Nanobody variants against uroporphyrin-III C-methyltransferase

Target, uroporphyrin-III C-methyltransferase: MSSPRTIQCKRAYDEPGDTDGYRVLVDGVWPRGRRKEALKLDEWRKELAPSKKLRQWFKHDPKRWEEFRDRYHRELDKQQRAIDEMLKECNGRTLTLVFGAKETEYNNAEALKEYLQHH

Starting nanobody binder, numbered sequentially: ELQLVESGGGLVQAGGSLTVSCAASGFTVGNVILHWSRQAPGKERELVATIEFADDTEYADTVKGRFTISRDNAKNTLYLQMNSLKPEDTAMYYCARVLGSQGGKSYWGQGTQVTVSG

Here is the predicted structure of the unmutated complex.
Amino acid sequence: MSSPRTIQCKRAYDEPGDTDGYRVLVDGVWPRGRRKEALKLDEWRKELAPSKKLRQWFKHDPKRWEEFRDRYHRELDKQQRAIDEMLKECNGRTLTLVFGAKETEYNNAEALKEYLQHH
Amino acid sequence: ELQLVESGGGLVQAGGSLTVSCAASGFTVGNVILHWSRQAPGKERELVATIEFADDTEYADTVKGRFTISRDNAKNTLYLQMNSLKPEDTAMYYCARVLGSQGGKSYWGQGTQVTVSG
Repeated sequence: MSSPRTIQCKRAYDEPGDTDGYRVLVDGVWPRGRRKEALKLDEWRKELAPSKKLRQWFKHDPKRWEEFRDRYHRELDKQQRAIDEMLKECNGRTLTLVFGAKETEYNNAEALKEYLQHH
Repeated sequence: ELQLVESGGGLVQAGGSLTVSCAASGFTVGNVILHWSRQAPGKERELVATIEFADDTEYADTVKGRFTISRDNAKNTLYLQMNSLKPEDTAMYYCARVLGSQGGKSYWGQGTQVTVSG
């Protein structure tokens, strides 16, 4: 049974907001050029990032979005313990998924948000 | 529930070595910023060592070259290896997790006492 909660995605290069709640970096690599204190992260959960092969194949190509999302969600099915831990730590606050890509629609954070909203 | 439990403190002779540990639960130690801080009686708590994302480490000048912070993700434990201990290292040692979204506030353990004699 899923619980409603506010989940948002924010680029690592956008300014953190006071209402962002629990902030988690969900990329496999650190955002280039960002200092750690500027991100105001609570966690970096690399295990929730898409696999390197999947990311390299996808390259944010909108034509590959649906297949990327399906394959990434299957990877996330193997990460339920990490997801449960993150959601427990979030404790009903807003969850902000931080990501580095400049693509704001077809990216891993948006696919993860969709996954979390249906589980 | 989030917990940090320090252990391994004790009495040690000056020049000796000691490792203190911090067992964590409710989060993965490799995913967060952690630090060791210490407080001697009547003094303010001071930062000793920090381990950040990607295992970058920083140390207070007073402990550089003598102390090493590390973590073991398999055991979900943070460590502080203290060598060449001096009487001025006597303090209660605390591990802590930095909560970035809460203005950099720390969540603290209860501490473990290290006493250096001689």

Every structure here is a computed model, and every binding outcome is a prediction drawn from those models, not a measurement.

1. Q: I'm curious: does changing binder threonine 28 to alanine and glycine 100 to alanine hold the target more firmly than the starting design does?
A: No, less firmly, by prediction, so the start remains the incumbent. Ala28 lacks the hydroxyl that hydrogen-bonds to target Glu85, and a methyl at 100 may disturb the backbone bond to target Asp42. The variant cannot be placed reliably.

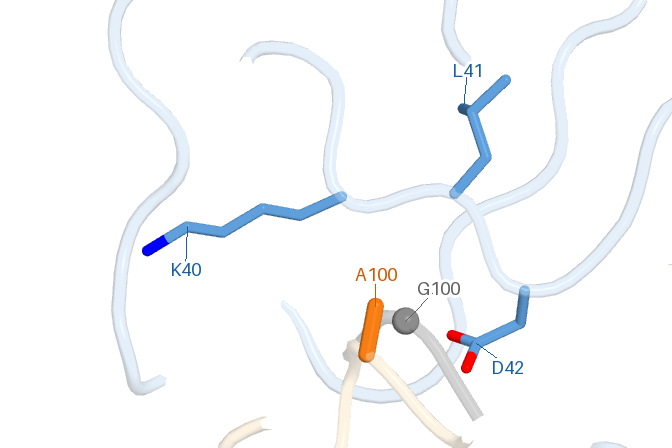
Glycine 100 to alanine, old residue gray and new orange, with target Lys40, Leu41 and Asp42 in blue. In every panel, a dashed line is a polar contact in that particular model; some don't hold up in repeat predictions, and the text doesn't count them.

2. Q: Does changing phenylalanine 27 to tyrosine and valine 32 to arginine impair this binder?
A: Yes, predicted binding is badly impaired. Phe27 only grazes target Glu85, as Val32 does target Asp42 and Glu43. Arginine might seem suited to those acids, but no convincing complex emerges, and such light contacts do not explain why.

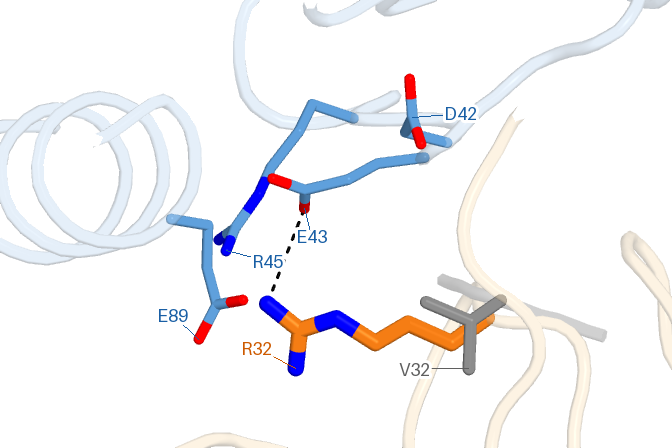
Valine 32 to arginine, with target Asp42, Glu43, Arg45 and Glu89.

3. Q: Thinking about phenylalanine 27 to arginine and glutamate 52 to serine for the binder. Worth it?
A: Probably, yes. A gain in binding is predicted, and both substitutions enter the incumbent. In CDR1, Arg27 replaces a glancing contact with salt bridges to target Glu43 and Glu89, a hydrogen bond to Tyr22 and packing against the helix bearing Glu85 and Glu89. Binder Thr28 and Asn31 add hydrogen bonds to target Glu85 and Glu43, respectively. Matching this acidic patch plausibly outweighs the nearby positive charge of target Arg45. Ser52 still touches target Lys36 but gives up the salt bridge.

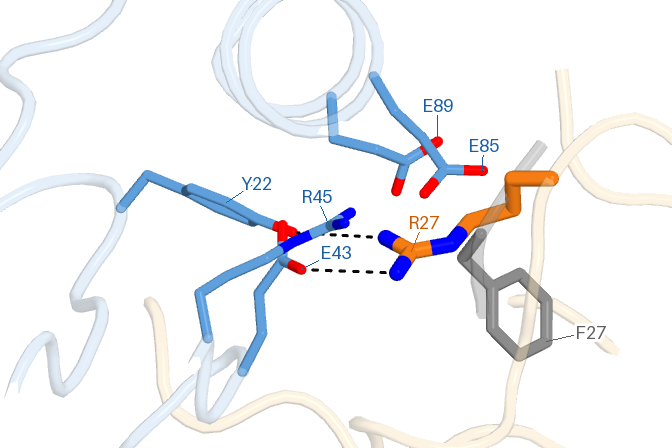
Phenylalanine 27 to arginine, with target Tyr22, Glu43, Glu85 and Glu89.

4. Q: Would binder phenylalanine 53 to arginine and glutamate 58 to aspartate grip the target more firmly than the incumbent does?
A: No, far less firmly, and the prediction finds no dependable pose. Phe53 lies against target Trp30, Leu41, Glu43 and Trp44, a largely hydrophobic surface that probably suits a charge poorly. Aspartate retains the negative charge that Glu58 holds near target Glu37.

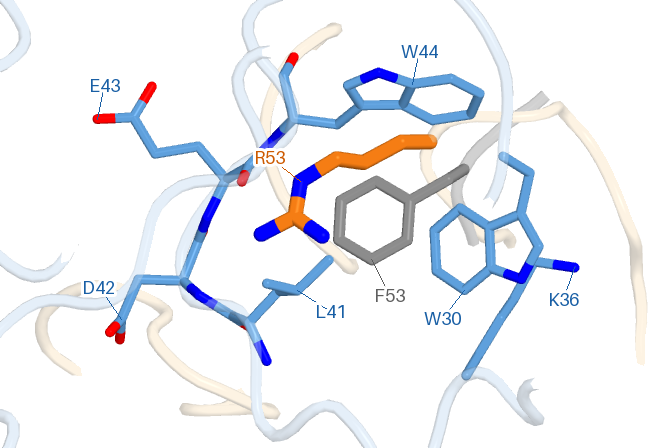
Phenylalanine 53 to arginine, overlaid on the earlier pose, with target Trp30, Leu41 and Trp44.

5. Q: Do binder threonine 28 to isoleucine and glycine 104 to alanine impair binding?
A: Yes, severely, according to the model, which leaves the binder's position uncertain. Thr28 hydrogen-bonds to target Glu85 through both backbone and side chain; isoleucine keeps the branched shape but loses the hydroxyl. Gly104 only brushes target Arg93, though its flexibility could matter.

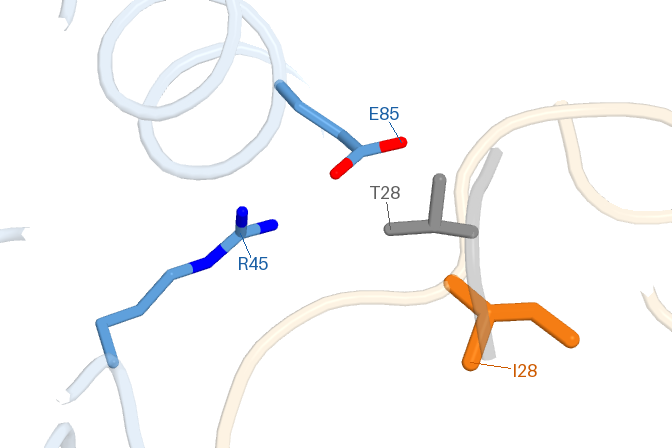
Threonine 28 to isoleucine, overlaid on the earlier pose, with target Arg45 and Glu85.

6. Q: Considering arginine 27 to tryptophan and glycine 103 to tryptophan for the binder. Worth it?
A: Probably not; binding is predicted to fall sharply, with no trustworthy placement. Tryptophan cannot reproduce Arg27's salt bridges to target Glu43 and Glu89. Gly103 scarcely meets target Arg93, and a bulky ring there may distort CDR3.

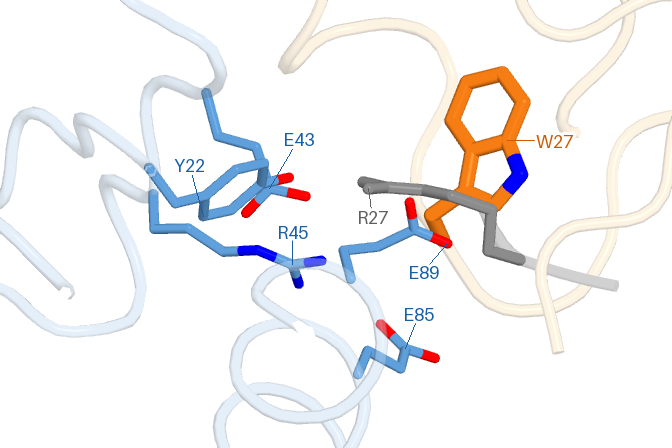
Arginine 27 to tryptophan, with target Tyr22, Glu43 and Glu89.

7. Q: I'd appreciate your insight: do binder serine 52 to threonine and glycine 104 to tyrosine tighten the hold?
A: No, the predicted hold is much looser. Ser52 rests against target Lys36, and Gly104 skims target Arg93. Both substitutions add bulk, but with no reliable new complex, these modest contacts leave the loss unexplained.

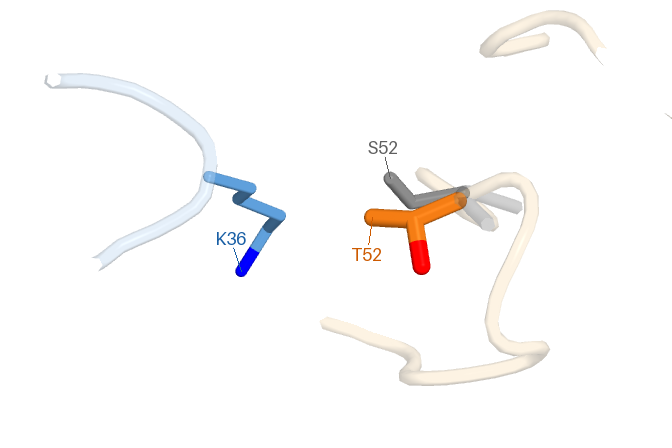
Serine 52 to threonine, with target Lys36.

8. Q: Does changing threonine 28 to arginine and asparagine 31 to histidine impair the binder?
A: Yes, computed binding drops steeply and the pose is unresolved. Thr28 hydrogen-bonds to target Glu85, while Asn31 bonds to target Glu43 and pairs backbone to backbone with Trp44. Larger side chains may prevent this close approach, even though arginine complements glutamate's charge.

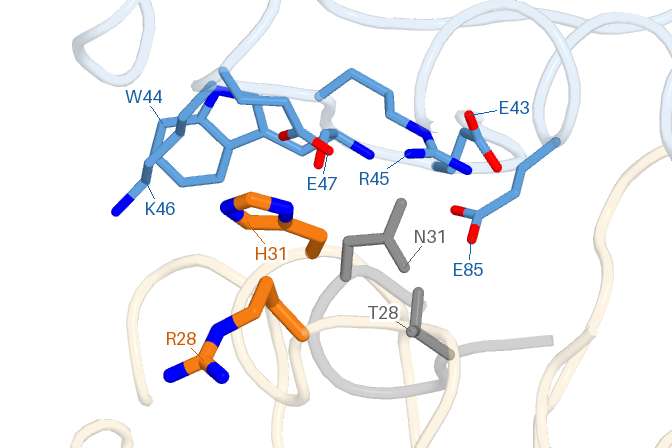
Asparagine 31 to histidine and threonine 28 to arginine, with target Glu43, Trp44 and Glu85.

9. Q: Are binder phenylalanine 53 to aspartate and serine 101 to aspartate worth making?
A: Probably not; a large fall in binding is predicted, without a credible complex. Asp53 removes the ring lying against target Trp30 and Trp44. Ser101 hydrogen-bonds to target Asp42 and Arg93, and an acid in its place would probably repel Asp42.

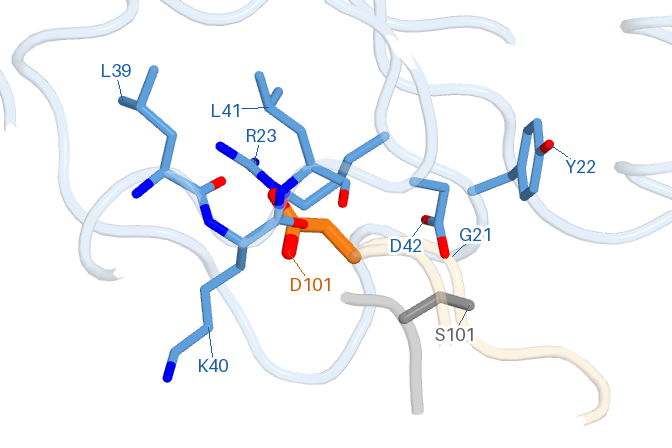
Serine 101 to aspartate, overlaid on the earlier pose, with target Gly21, Arg23 and Asp42.

10. Q: Do binder arginine 27 to histidine and serine 52 to glutamate leave the target more firmly bound?
A: No, less firmly, the model suggests. His27 hydrogen-bonds to target Glu43 and Arg45 but lacks arginine's salt bridges, and binder Thr28, Asn31 and Ser101 lose some hydrogen bonding. Glu52 regains its salt bridge to target Lys36, apparently too little to compensate.

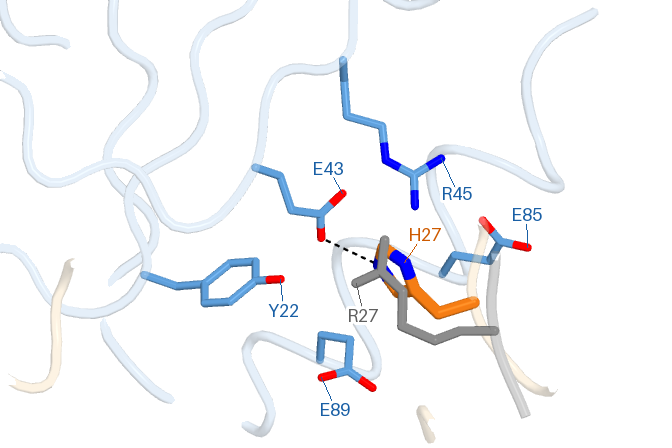
Arginine 27 to histidine, with target Glu43, Arg45 and Glu89.

11. Q: Do threonine 28 to arginine and phenylalanine 53 to lysine harm the binder?
A: Yes, predicted binding suffers greatly, and no pose is convincing. This round removes both the hydroxyl that engages target Glu85 and the ring against target Trp30, Leu41 and Trp44. Either loss could be responsible.

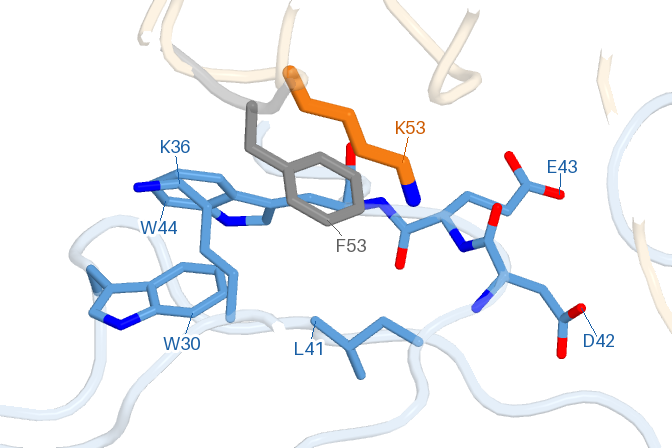
Phenylalanine 53 to lysine, overlaid on the earlier pose, with target Trp30, Leu41 and Trp44.

12. Q: Thinking about binder threonine 28 to alanine and aspartate 56 to asparagine. Worth it?
A: Probably not; much weaker binding is expected, with the placement in doubt. Alanine cannot make Thr28's side-chain bond to target Glu85. Asparagine resembles Asp56 in shape but lacks the charge for its salt bridge to target Lys36.

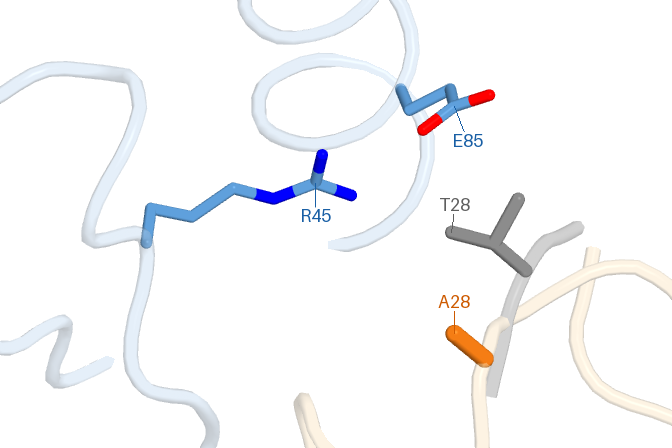
Threonine 28 to alanine, with target Arg45 and Glu85.

13. Q: I'm curious: would binder arginine 27 to aspartate and arginine 97 to tyrosine bind more firmly than the incumbent?
A: No, far less firmly, in a model that settles on no clear pose. Both arginines form salt bridges with target Glu89 and hydrogen bonds with Tyr22. Removing their positive charges and putting an acid among the target's glutamates likely turns attraction into repulsion.

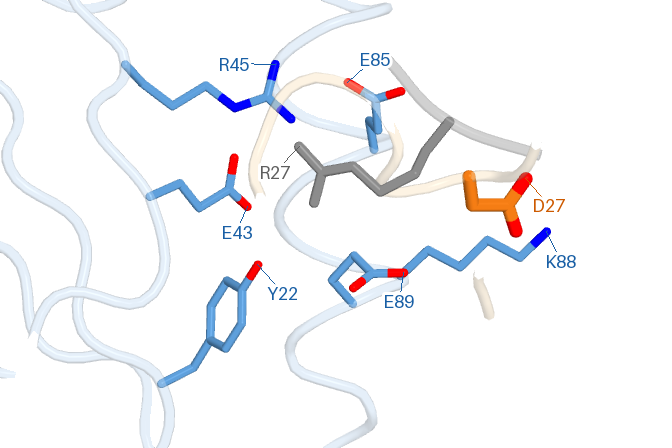
Arginine 27 to aspartate, overlaid on the earlier pose, with target Glu43, Glu85 and Glu89.

14. Q: Do binder serine 52 to glutamate and glycine 100 to proline impair binding?
A: No, predicted binding improves greatly, and both are carried forward. Glu52 restores the salt bridge to target Lys36. Pro100 trades glycine's backbone hydrogen bond to target Asp42 for packing against Lys40 and Leu41, and its ring may stiffen CDR3. Alongside it, binder Leu99 settles against target Asp42, and binder Ser101 bonds to the backbone of target Gly21. This round does not separate the two substitutions' contributions.

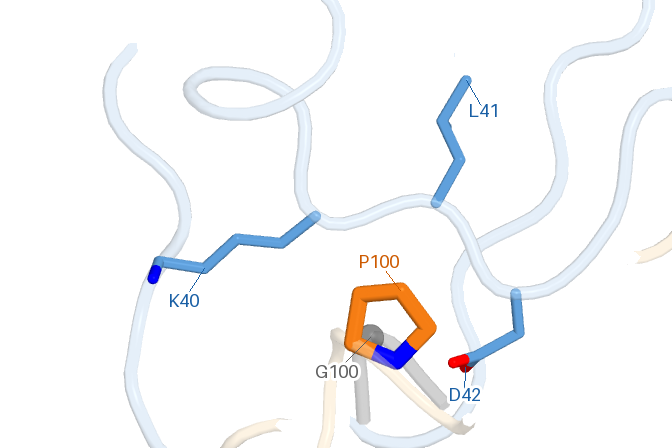
Glycine 100 to proline, with target Lys40, Leu41 and Asp42.

15. Q: How about binder asparagine 31 to tryptophan and arginine 97 to asparagine?
A: Probably not worthwhile; modelled binding falls heavily, leaving no reliable arrangement. Tryptophan may crowd position 31's backbone pairing with target Trp44. Short, neutral Asn97 cannot keep the salt bridge to target Glu89 and may not reach arginine's other partners, Tyr22 and Asp42.

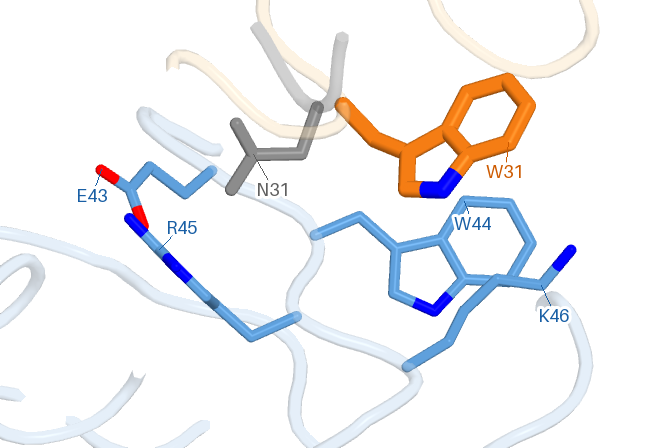
Asparagine 31 to tryptophan, with target Glu43, Trp44 and Arg45.

16. Q: Is the target held more firmly with binder asparagine 31 to serine and glycine 104 to asparagine?
A: Yes, more firmly, by prediction, and this becomes the incumbent. Ser31 keeps the hydrogen bonds to target Glu43 and Trp44 and adds packing against Glu43 and Arg45, while binder Val32 also nestles against that glutamate. Position 104 has no lasting contact before or after. A closer fit at 31 is thus plausible, though not tested alone.

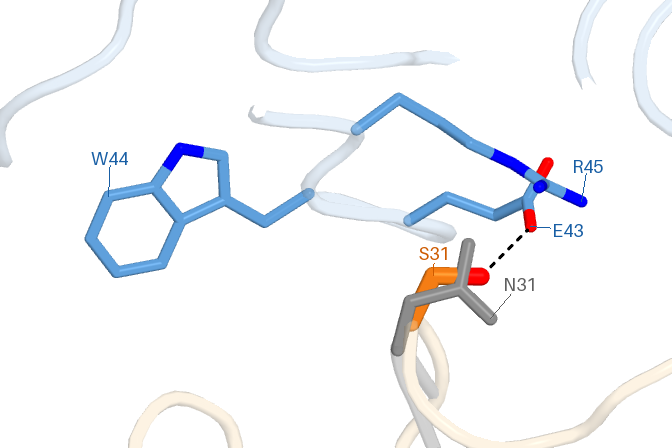
Asparagine 31 to serine, with target Glu43, Trp44 and Arg45.

17. Q: Do serine 101 to tyrosine and glutamine 102 to glutamate impair the binder?
A: Yes, computed binding is much weaker. Ser101 hydrogen-bonds to target Gly21 and Asp42 and touches Arg23, whereas Tyr101 merely leans on target Lys40, perhaps too large for serine's niche. Gln102 grazes target Arg93; Glu102 finds no consistent partner.

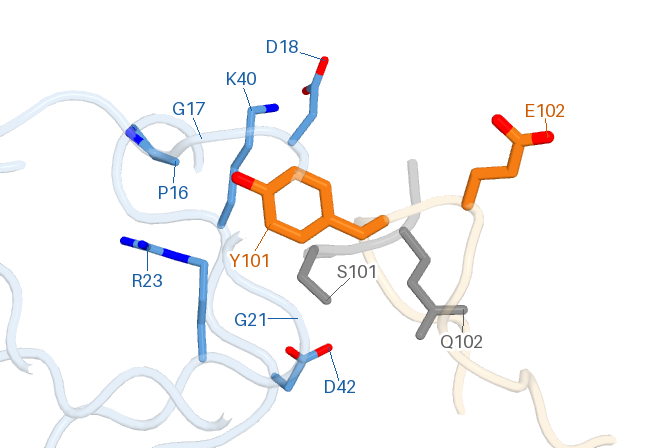
Serine 101 to tyrosine and glutamine 102 to glutamate, with target Gly21, Arg23, Lys40 and Asp42.

18. Q: Considering binder serine 31 to phenylalanine and proline 100 to leucine. Worth it?
A: Probably not; a steep loss of binding is predicted, and the complex is ill defined. Phenylalanine drops the hydroxyl bonded to target Glu43 and may crowd that strand. Leucine gives up the compact ring fitted against target Lys40, Leu41 and Asp42.

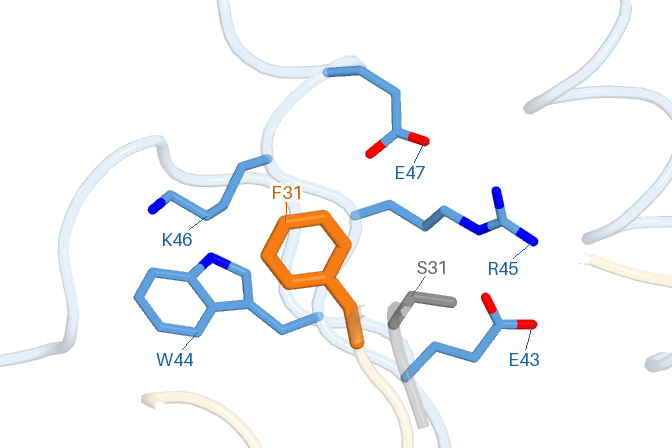
Serine 31 to phenylalanine, with target Glu43, Trp44 and Arg45.

19. Q: Would binder threonine 28 to arginine and leucine 99 to lysine give a firmer hold than the incumbent's?
A: No, a far weaker one is predicted, with no dependable pose. Thr28 bonds to target Glu85, and Leu99 rests on target Asp42. Both substitutions offer positive charge to an acid, so the result suggests that fit matters as well as charge.

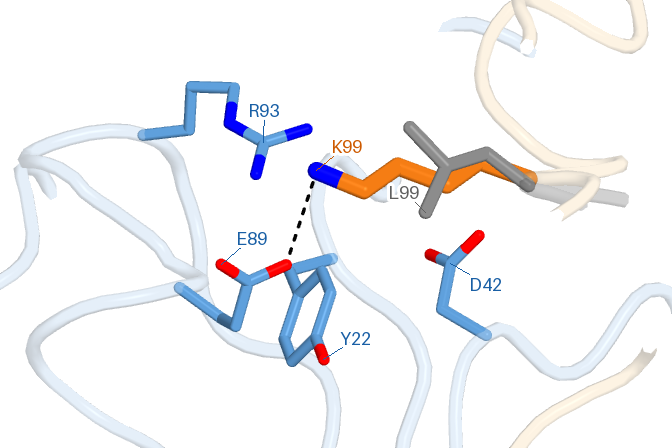
Leucine 99 to lysine, with target Tyr22, Asp42, Glu89 and Arg93.

The best design overall comes from round 16: ELQLVESGGGLVQAGGSLTVSCAASGRTVGSVILHWSRQAPGKERELVATIEFADDTEYADTVKGRFTISRDNAKNTLYLQMNSLKPEDTAMYYCARVLPSQGNKSYWGQGTQVTVSG

It differs from the start by Arg27, Ser31, Pro100 and Asn104, and is predicted to bind far better, with a confidently modelled interface.

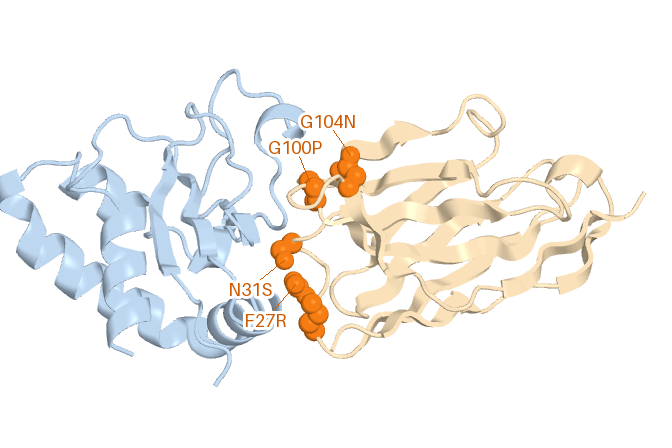
The final complex, target pale blue and binder pale orange, with side chains that differ from the start as orange spheres.

The predictions favor arginines at binder positions 27 and 97, both pairing with target Glu89 and Arg27 also with Glu43, and Glu52 opposite target Lys36. They favor small hydroxyl side chains at close polar contacts: binder Thr28 at target Glu85, Ser31 along the target's Glu43 to Arg45 strand, and Ser101 at target Asp42. For packing, they favor aromatic Phe53 against target Trp30, Leu41 and Trp44, and Leu99 and Pro100 around target Asp42.

Because substitutions come in pairs, these individual roles are inferences. The patterns to avoid appear to be losing either arginine, replacing Thr28, putting a charge at 53, and adding bulk at 31 or 101.